Reading mutations in a minibinder against a Commensalibacter N-acetyltransferase

The surface this binder covers on its target, an N-acetyltransferase from Commensalibacter, has two parts. One is a mostly helical patch where tryptophans and aliphatic side chains lie among charged ones. The other is a region of strands and loops bearing arginines and lysine. The 72-residue binder lays its first and third helices on the former and extends an acidic tail toward the latter. All structures and binding changes here come from computational prediction, not laboratory measurement.

Target sequence: MNWLDLRTSRLILSPVNWQDMPDILALKTDVLTFSSMLGGVRTSWQVQKEMAEDILYWGSHRIGIYTVRKHIQNRTGQFLGITGIHLRNDNRGHALRFALWGWAQGKGYAREAAFAVLSAAHERGYQRIVAVTKERNIASRRILGSIGMNVEEQFMRHGYKMLTYVSVLS

Starting binder: DEDEEYQSNIRQVLQFILKQLARRDDSEENRELIKQIRKFLRKGDFDISNEDLNRVIRAFLAMDPDDDEDDY

Computed backbone of the complex, before any changes:
Amino acid sequence: MNWLDLRTSRLILSPVNWQDMPDILALKTDVLTFSSMLGGVRTSWQVQKEMAEDILYWGSHRIGIYTVRKHIQNRTGQFLGITGIHLRNDNRGHALRFALWGWAQGKGYAREAAFAVLSAAHERGYQRIVAVTKERNIASRRILGSIGMNVEEQFMRHGYKMLTYVSVLS
Amino acid sequence: DEDEEYQSNIRQVLQFILKQLARRDDSEENRELIKQIRKFLRKGDFDISNEDLNRVIRAFLAMDPDDDEDDY
């Protein structure tokens, strides 16, 4: 089944699996890391529900949510977070998202993983990928711009100015 | 198409759903979902392109809709 894995110089990205629950639960329930990401800290129920949704997405698509792990020589290493493609519920389409542990940030891992996912999605026939972020989220905007996405839209949601980034296969 | 890893994942999703339904109020809707999920688990060959299997999973997931999908 490893043909769906993505490999970069430092990372292995693997389709999310129910066995990843301990790592993903720790990440998504962590107040310090997740309170400002993806709608905020999750309950245990919400994490499990999202895992089910992500697995279901993989069942009907050739891309999806990945775990992000370092690789060192011949071994899969430390879990850093998640990245991948999901279907938004606001009709904006297939979207790139990512969330890494805070101690894994600032080393280029998020950019490296997100670029691999975006490239794979286009190679696998996804013509258009979006990403929605707050205008004030400078770190997210830098990553999205650095992998070749451009702002297509701005809108207001719950008092926050939001940006929709897009990548279109040329 | 279907491999052992994917089958194991879908089995675990269905087992999770059963666990959650057992904690809910006893309703006609919940009893029907439990019955259908048990039928799929007995069969043991999970094909997500099967419209009935997909519908059952999505019907459960829709019972407690999430908040808006916010930014990264």
């Amino acid at each position: 089944m490893n043909w769906l894995d993505l490999r970069t110089s430092r990372l292995i990205l693997s389709p999310v699996n129910w066995q990843d629950m301990p790592d993903i639960l720790a990440l998504k329930t962590d107040v310090l890391t997740f309170s400002s990401m993806l709608g905020g800290v999750r309950t245990s129920w919400q994490v499990q529900k999202e895992m089910a949704e992500d697995i279901l997405y993989w069942g009907s698509h050739r891309i999806g949510i990945y775990t992000v792990r370092k690789h060192i020589q011949n071994r899969t290493g430390q879990f850093l977070g998640i990245t991948g493609i999901h279907l938004r519920n606001d009709n904006r389409g297939h979207a790139l998202r990512f969330a890494l542990w805070g101690w894994a940030q600032g080393k280029g891992y998020a950019r490296e993983a997100a670029f691999a996912v975006l490239s794979a999605a286009h190679e696998r026939g996804y013509q258009r990928i979006v990403a929605v972020t707050k205008e004030r989220n400078i770190a997210s905007r830098r990553i999205l711009g650095s992998i070749g996405m451009n702002v297509e839209e701005q809108f207001m949601r719950h008092g926050y100015k939001m940006l929709t980034y897009v990548s279109v296969l040329s | 198409d279907e491999d052992e890893e994917y089958q194991s994942n879908i089995r675990q999703v269905l087992q999770f759903i059963l666990k959650q339904l057992a904690r809910r109020d006893d309703s006609e809707e919940n009893r029907e979902l439990i019955k259908q999920i048990r039928k799929f688990l007995r069969k043991g060959d999970f094909d997500i392109s099967n419209e009935d299997l997909n519908r059952v999973i999505r019907a459960f997931l829709a019972m407690d809709p999430d908040d808006d999908e916010d930014d990264y």

Each variant mutates the parent, meaning the best design so far.

After P65A, how well does the binder bind? Probably about as well as before. Binder position 65 lies in the loop after the third helix, and neither proline nor alanine makes steady contact with the target. The rigid proline ring appears dispensable, and the parent stays.

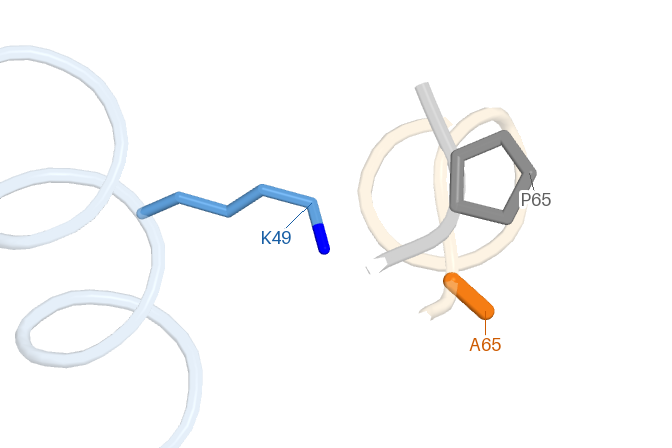
P65A near target K49, with the old side chain gray, the new one orange and target residues blue. The close-ups each come from a single predicted structure, whose polar contacts are dashed; some don't hold up in repeat predictions, and the text doesn't count them.

Is predicted binding increased, decreased or unchanged by D66N? Essentially unchanged. In the binder's tail, D66 forms a salt bridge with target K49 but sits near the like charges of E50 and E53. Neutral asparagine only grazes K49, E53 and N89. Losing an attraction and a repulsion together may cancel out, and D66 is kept.

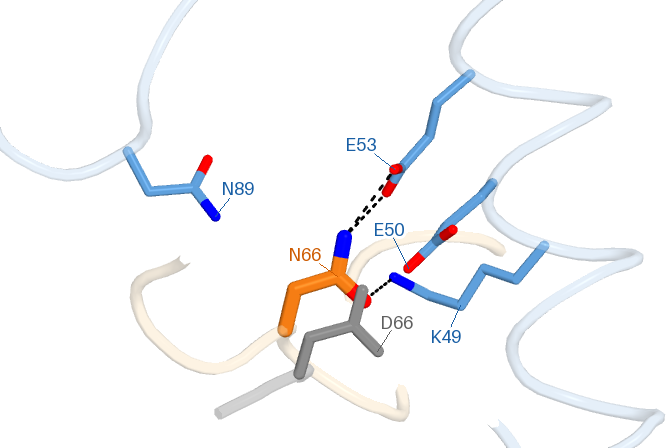
D66N with target K49, E50, E53 and N89.

How does N9H compare with the parent in predicted affinity? It falls far short. On the binder's first helix, N9 rests against target N17 and I55 and hydrogen bonds to the backbone of W18. With histidine, the binder cannot be placed reliably, so there are no new contacts to read. A rigid ring may fit poorly where the amide sat.

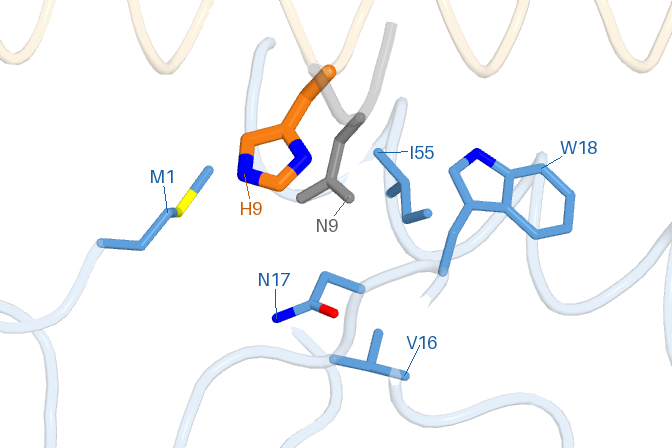
N9H with target N17, W18 and I55.

Does D3E make the binder stick better? No, predicted binding stays roughly where it was. At the start of the first helix, D3 just brushes target M1, and the longer glutamate finds no lasting partner. This peripheral position seems indifferent to the length of its acid. The parent is unchanged.

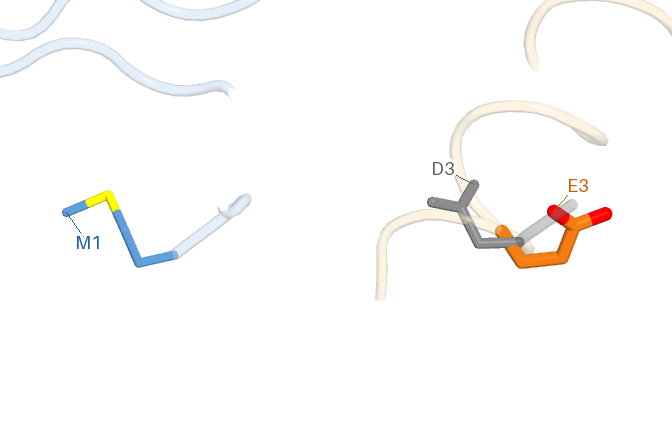
D3E near target M1.

Does D71V render the binder less effective at binding? No, it is predicted to be about equally effective. Tail residue D71 has a backbone hydrogen bond with target L38, plus packing and a salt bridge with K134. Valine simply lies against L38, and binder Y72 loses its contacts with target F98 and N137. These tail interactions apparently contribute little or are easily replaced. D71 stays.

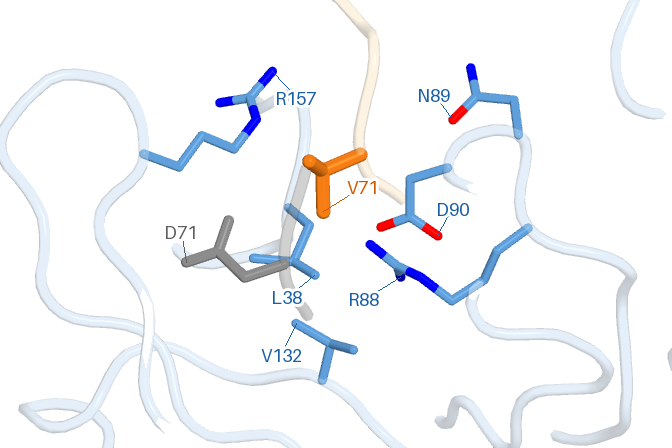
D71V with target L38, R88 and V132, the old binder overlaid on the new pose.

Does Q20L help or harm binding? It is predicted to help. Q20, on the first helix, packs against target W45. Leucine touches that ring only lightly, but binder K19 and R23 now settle against it, and V13 reaches target L56. Some contacts go, including those of binder L61 with target K49. A nonpolar, helix-favoring residue may help seat the whole helix beside the tryptophan. Q20L becomes the parent.

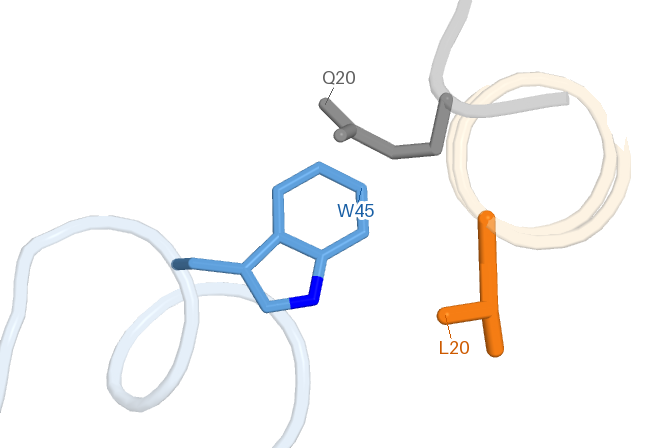
Q20L beside target W45.

After L61R, how well does this parent bind? Probably far less well. On the third helix, L61 packs against target E53, whereas arginine merely skims N89. Binder R23 also leaves target W45, and binder I48 leaves G59. A positive charge near glutamate looks attractive, but no salt bridge forms, and leucine is retained.

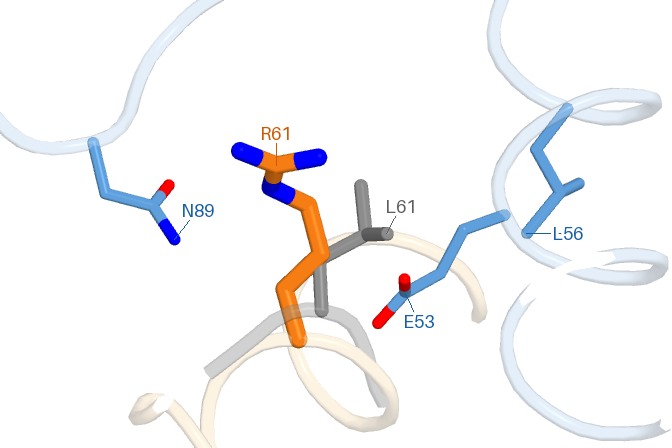
L61R with target E53, L56 and N89.

Does N9Q increase predicted binding, decrease it or leave it unchanged? It increases it. Glutamine keeps the asparagine's packing on target N17 and its hydrogen bond to the W18 backbone, gives up I55, and adds a hydrogen bond to Q19. Binder Y6 now packs on I55 and hydrogen bonds to the backbones of I55 and G59. Unlike histidine, the longer flexible amide seems to extend the polar network without disrupting it. The parent now carries Q20L+N9Q.

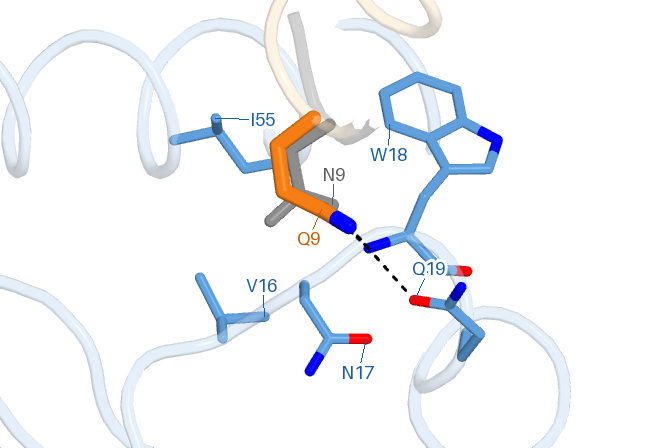
N9Q with target N17, W18, Q19 and I55.

How does the expected affinity of F16Y compare with the parent's? It is much lower. From the first helix, F16 nestles among target W18, W45, Q48, K49 and A52. Tyrosine keeps only W18 and Q48, hydrogen bonding to the latter, while binder V13 loses target L56. Accommodating the hydroxyl probably displaces the ring, costing more packing than the new bond repays. F16 stays.

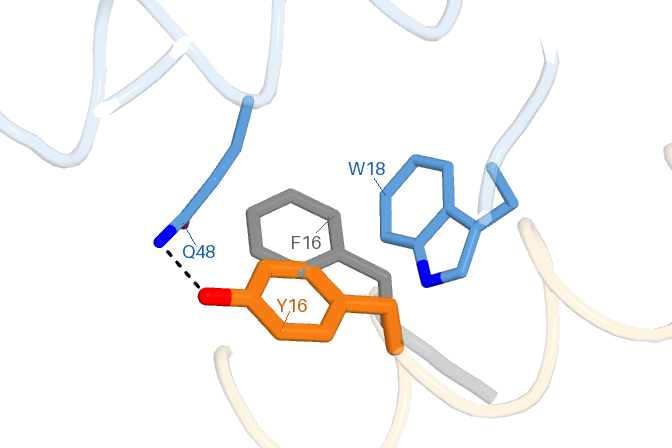
F16Y with target W18 and Q48, the old binder overlaid on the new pose.

Does L61R make the binder stick better when the parent carries Q9? No, predicted binding is far worse. Leucine's packing on target E53 gives way to glancing contacts with K49, E53, Y57 and L87, and binder Y6 loses its packing on I55. Arginine finds no firm seat in either background.

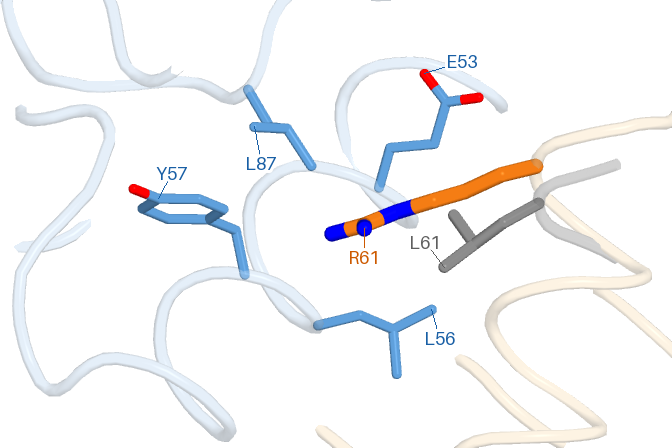
L61R in the Q9 parent, with target E53, L56, Y57 and L87.

Does F60H make the binder less effective? Yes, its predicted binding is weaker. In the parent, F60 on the third helix lies across target K49, A52, E53 and L56. Histidine holds no steady contact, and although binder N50 and L53 move onto target L56, Y6 loses both backbone partners. The smaller, more polar ring seems a poor match for this largely carbon surface, so F60 is kept.

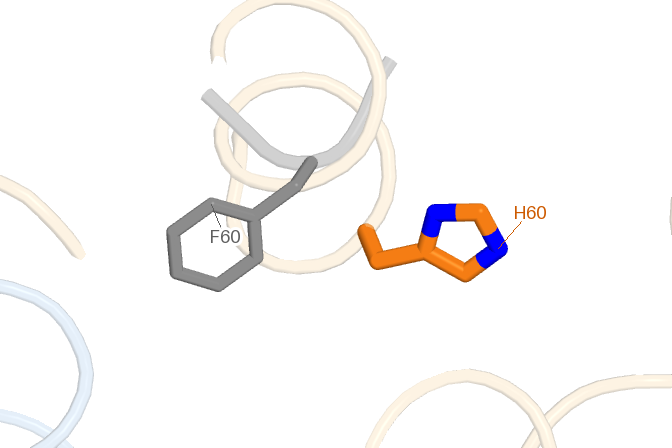
F60H, with the old binder overlaid on the new pose and no target residue near enough to draw.

Does L61K help or harm? It is predicted to harm binding greatly. Lysine still packs on target E53, as leucine does, and adds a hydrogen bond to the L87 backbone. Yet binder R23 and I48 lose target W45 and G59. The local contacts do not explain the drop, though the binder may sit differently overall. The parent stands.

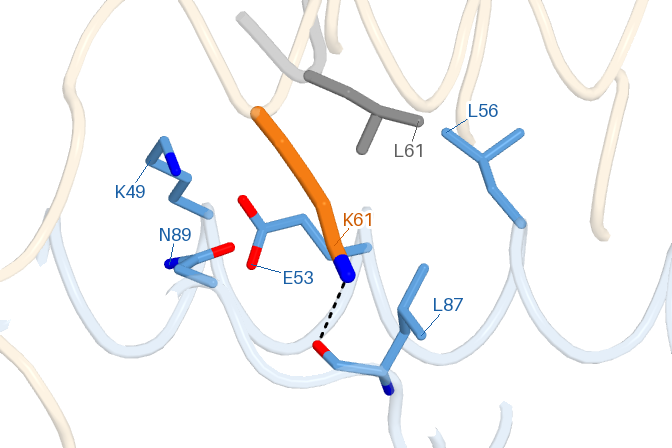
L61K with target K49, E53, L56 and L87.

After L61Q, how well does the binder bind? Probably much less well than before. Glutamine trades leucine's packing on target E53 for faint contact with K49 and E53, while binder Y6 loses I55 and F16 loses W45. Since a neutral replacement fares as poorly as the basic ones, charge alone is an unlikely cause. The position seems to favor leucine's compact, nonpolar shape.

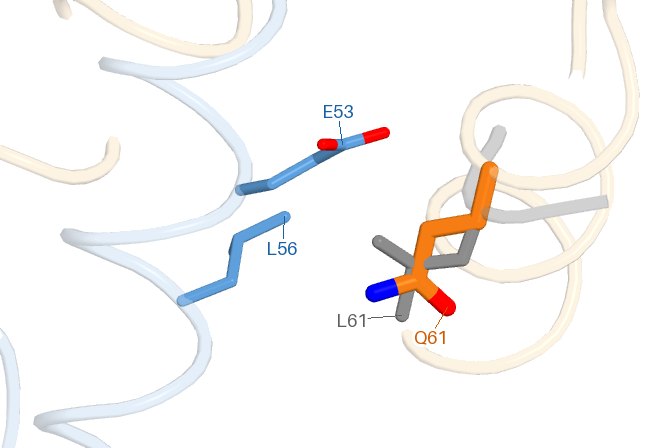
L61Q with target E53 and L56.

With D70E, is predicted binding increased, decreased or unchanged? About unchanged. In this parent, tail residue D70 touches target L38, hydrogen bonds through its backbone to R97 and forms a salt bridge with K134. Glutamate preserves both polar interactions and packs on K134 instead of L38. Either acid appears to serve, and D70 stays.

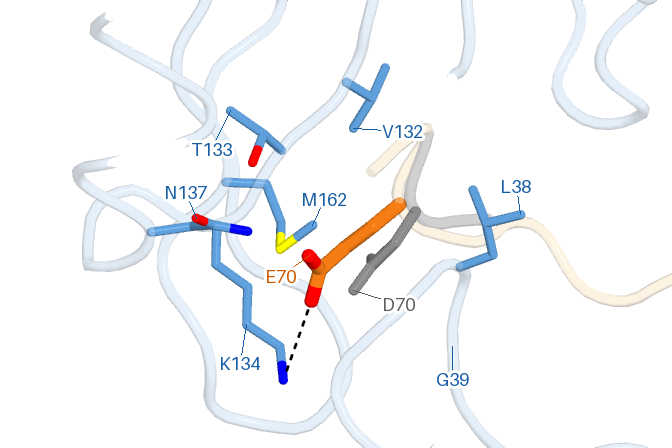
D70E with target L38, V132 and K134.

Where does F60Y stand against the parent in predicted affinity? Far below it. Phenylalanine's contacts with target K49, A52, E53 and L56 disappear, and tyrosine makes no steady ones of its own. Taken with histidine, this suggests that the site disfavors polar groups on the ring, whether the side chain is smaller or larger.

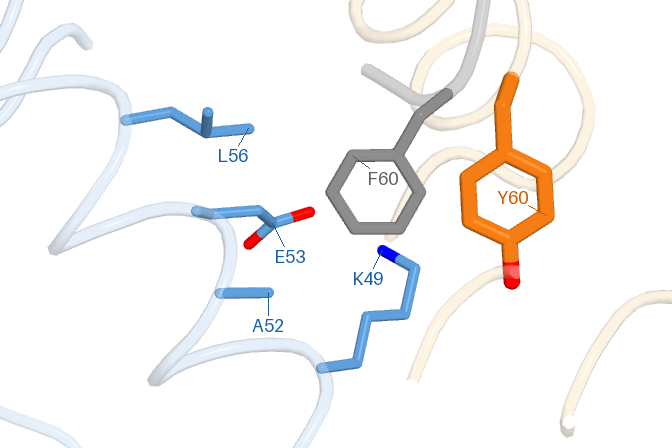
F60Y with target K49, A52, E53 and L56.

Does M63Q make the binder stick better? No, it makes predicted binding much worse. Just past the third helix, M63 hardly reaches target K49, and glutamine has no steady contact. Farther off, binder Y6 loses its hydrogen bonds to the target backbone and V13 loses L56. So slight a local contact does not account for the result; methionine may instead support the binder's own structure.

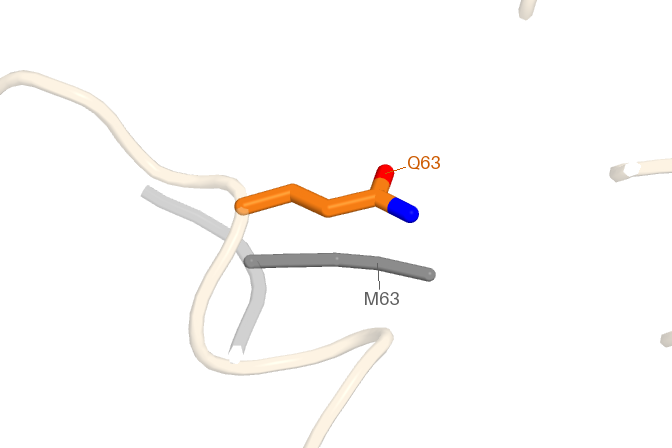
M63Q, with no target residue near enough to draw.

The best design is Q20L+N9Q. It is predicted to bind far better than the starting binder, with a confidently modelled interface.

Final binder: DEDEEYQSQIRQVLQFILKLLARRDDSEENRELIKQIRKFLRKGDFDISNEDLNRVIRAFLAMDPDDDEDDY

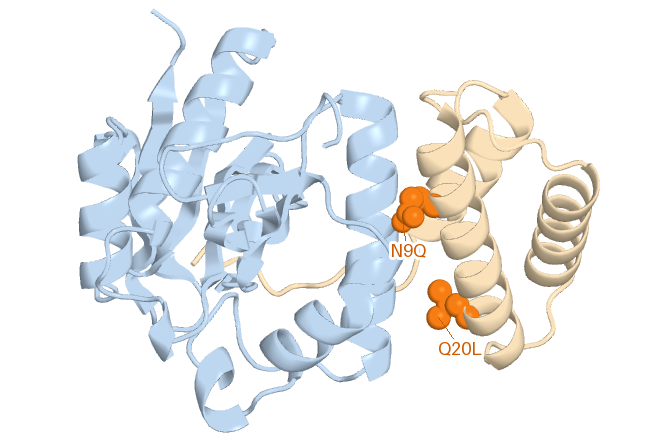
The final complex, with the target pale blue, the binder pale orange and the mutated side chains as orange spheres.

For this target, the predictions favor close nonpolar packing on the helical patch. Binder positions 16 and 60 prefer phenylalanine, the first among target W18, W45 and A52, the second across K49, A52, E53 and L56. Leucine is favored at 20, beside W45, and at 61, against E53. At the patch's edge, position 9 does best with glutamine, whose amide reaches the W18 backbone and Q19. Binder Y6 and V13 add contacts around I55, though neither is varied here.

The predictions argue against tyrosine at 16 or 60, histidine at 9 or 60, long polar or basic side chains at 61, and glutamine in place of M63. The acidic tail makes many modelled contacts, but single changes at 65, 66, 70 and 71 leave predicted binding about the same, so the helices appear to carry the interface.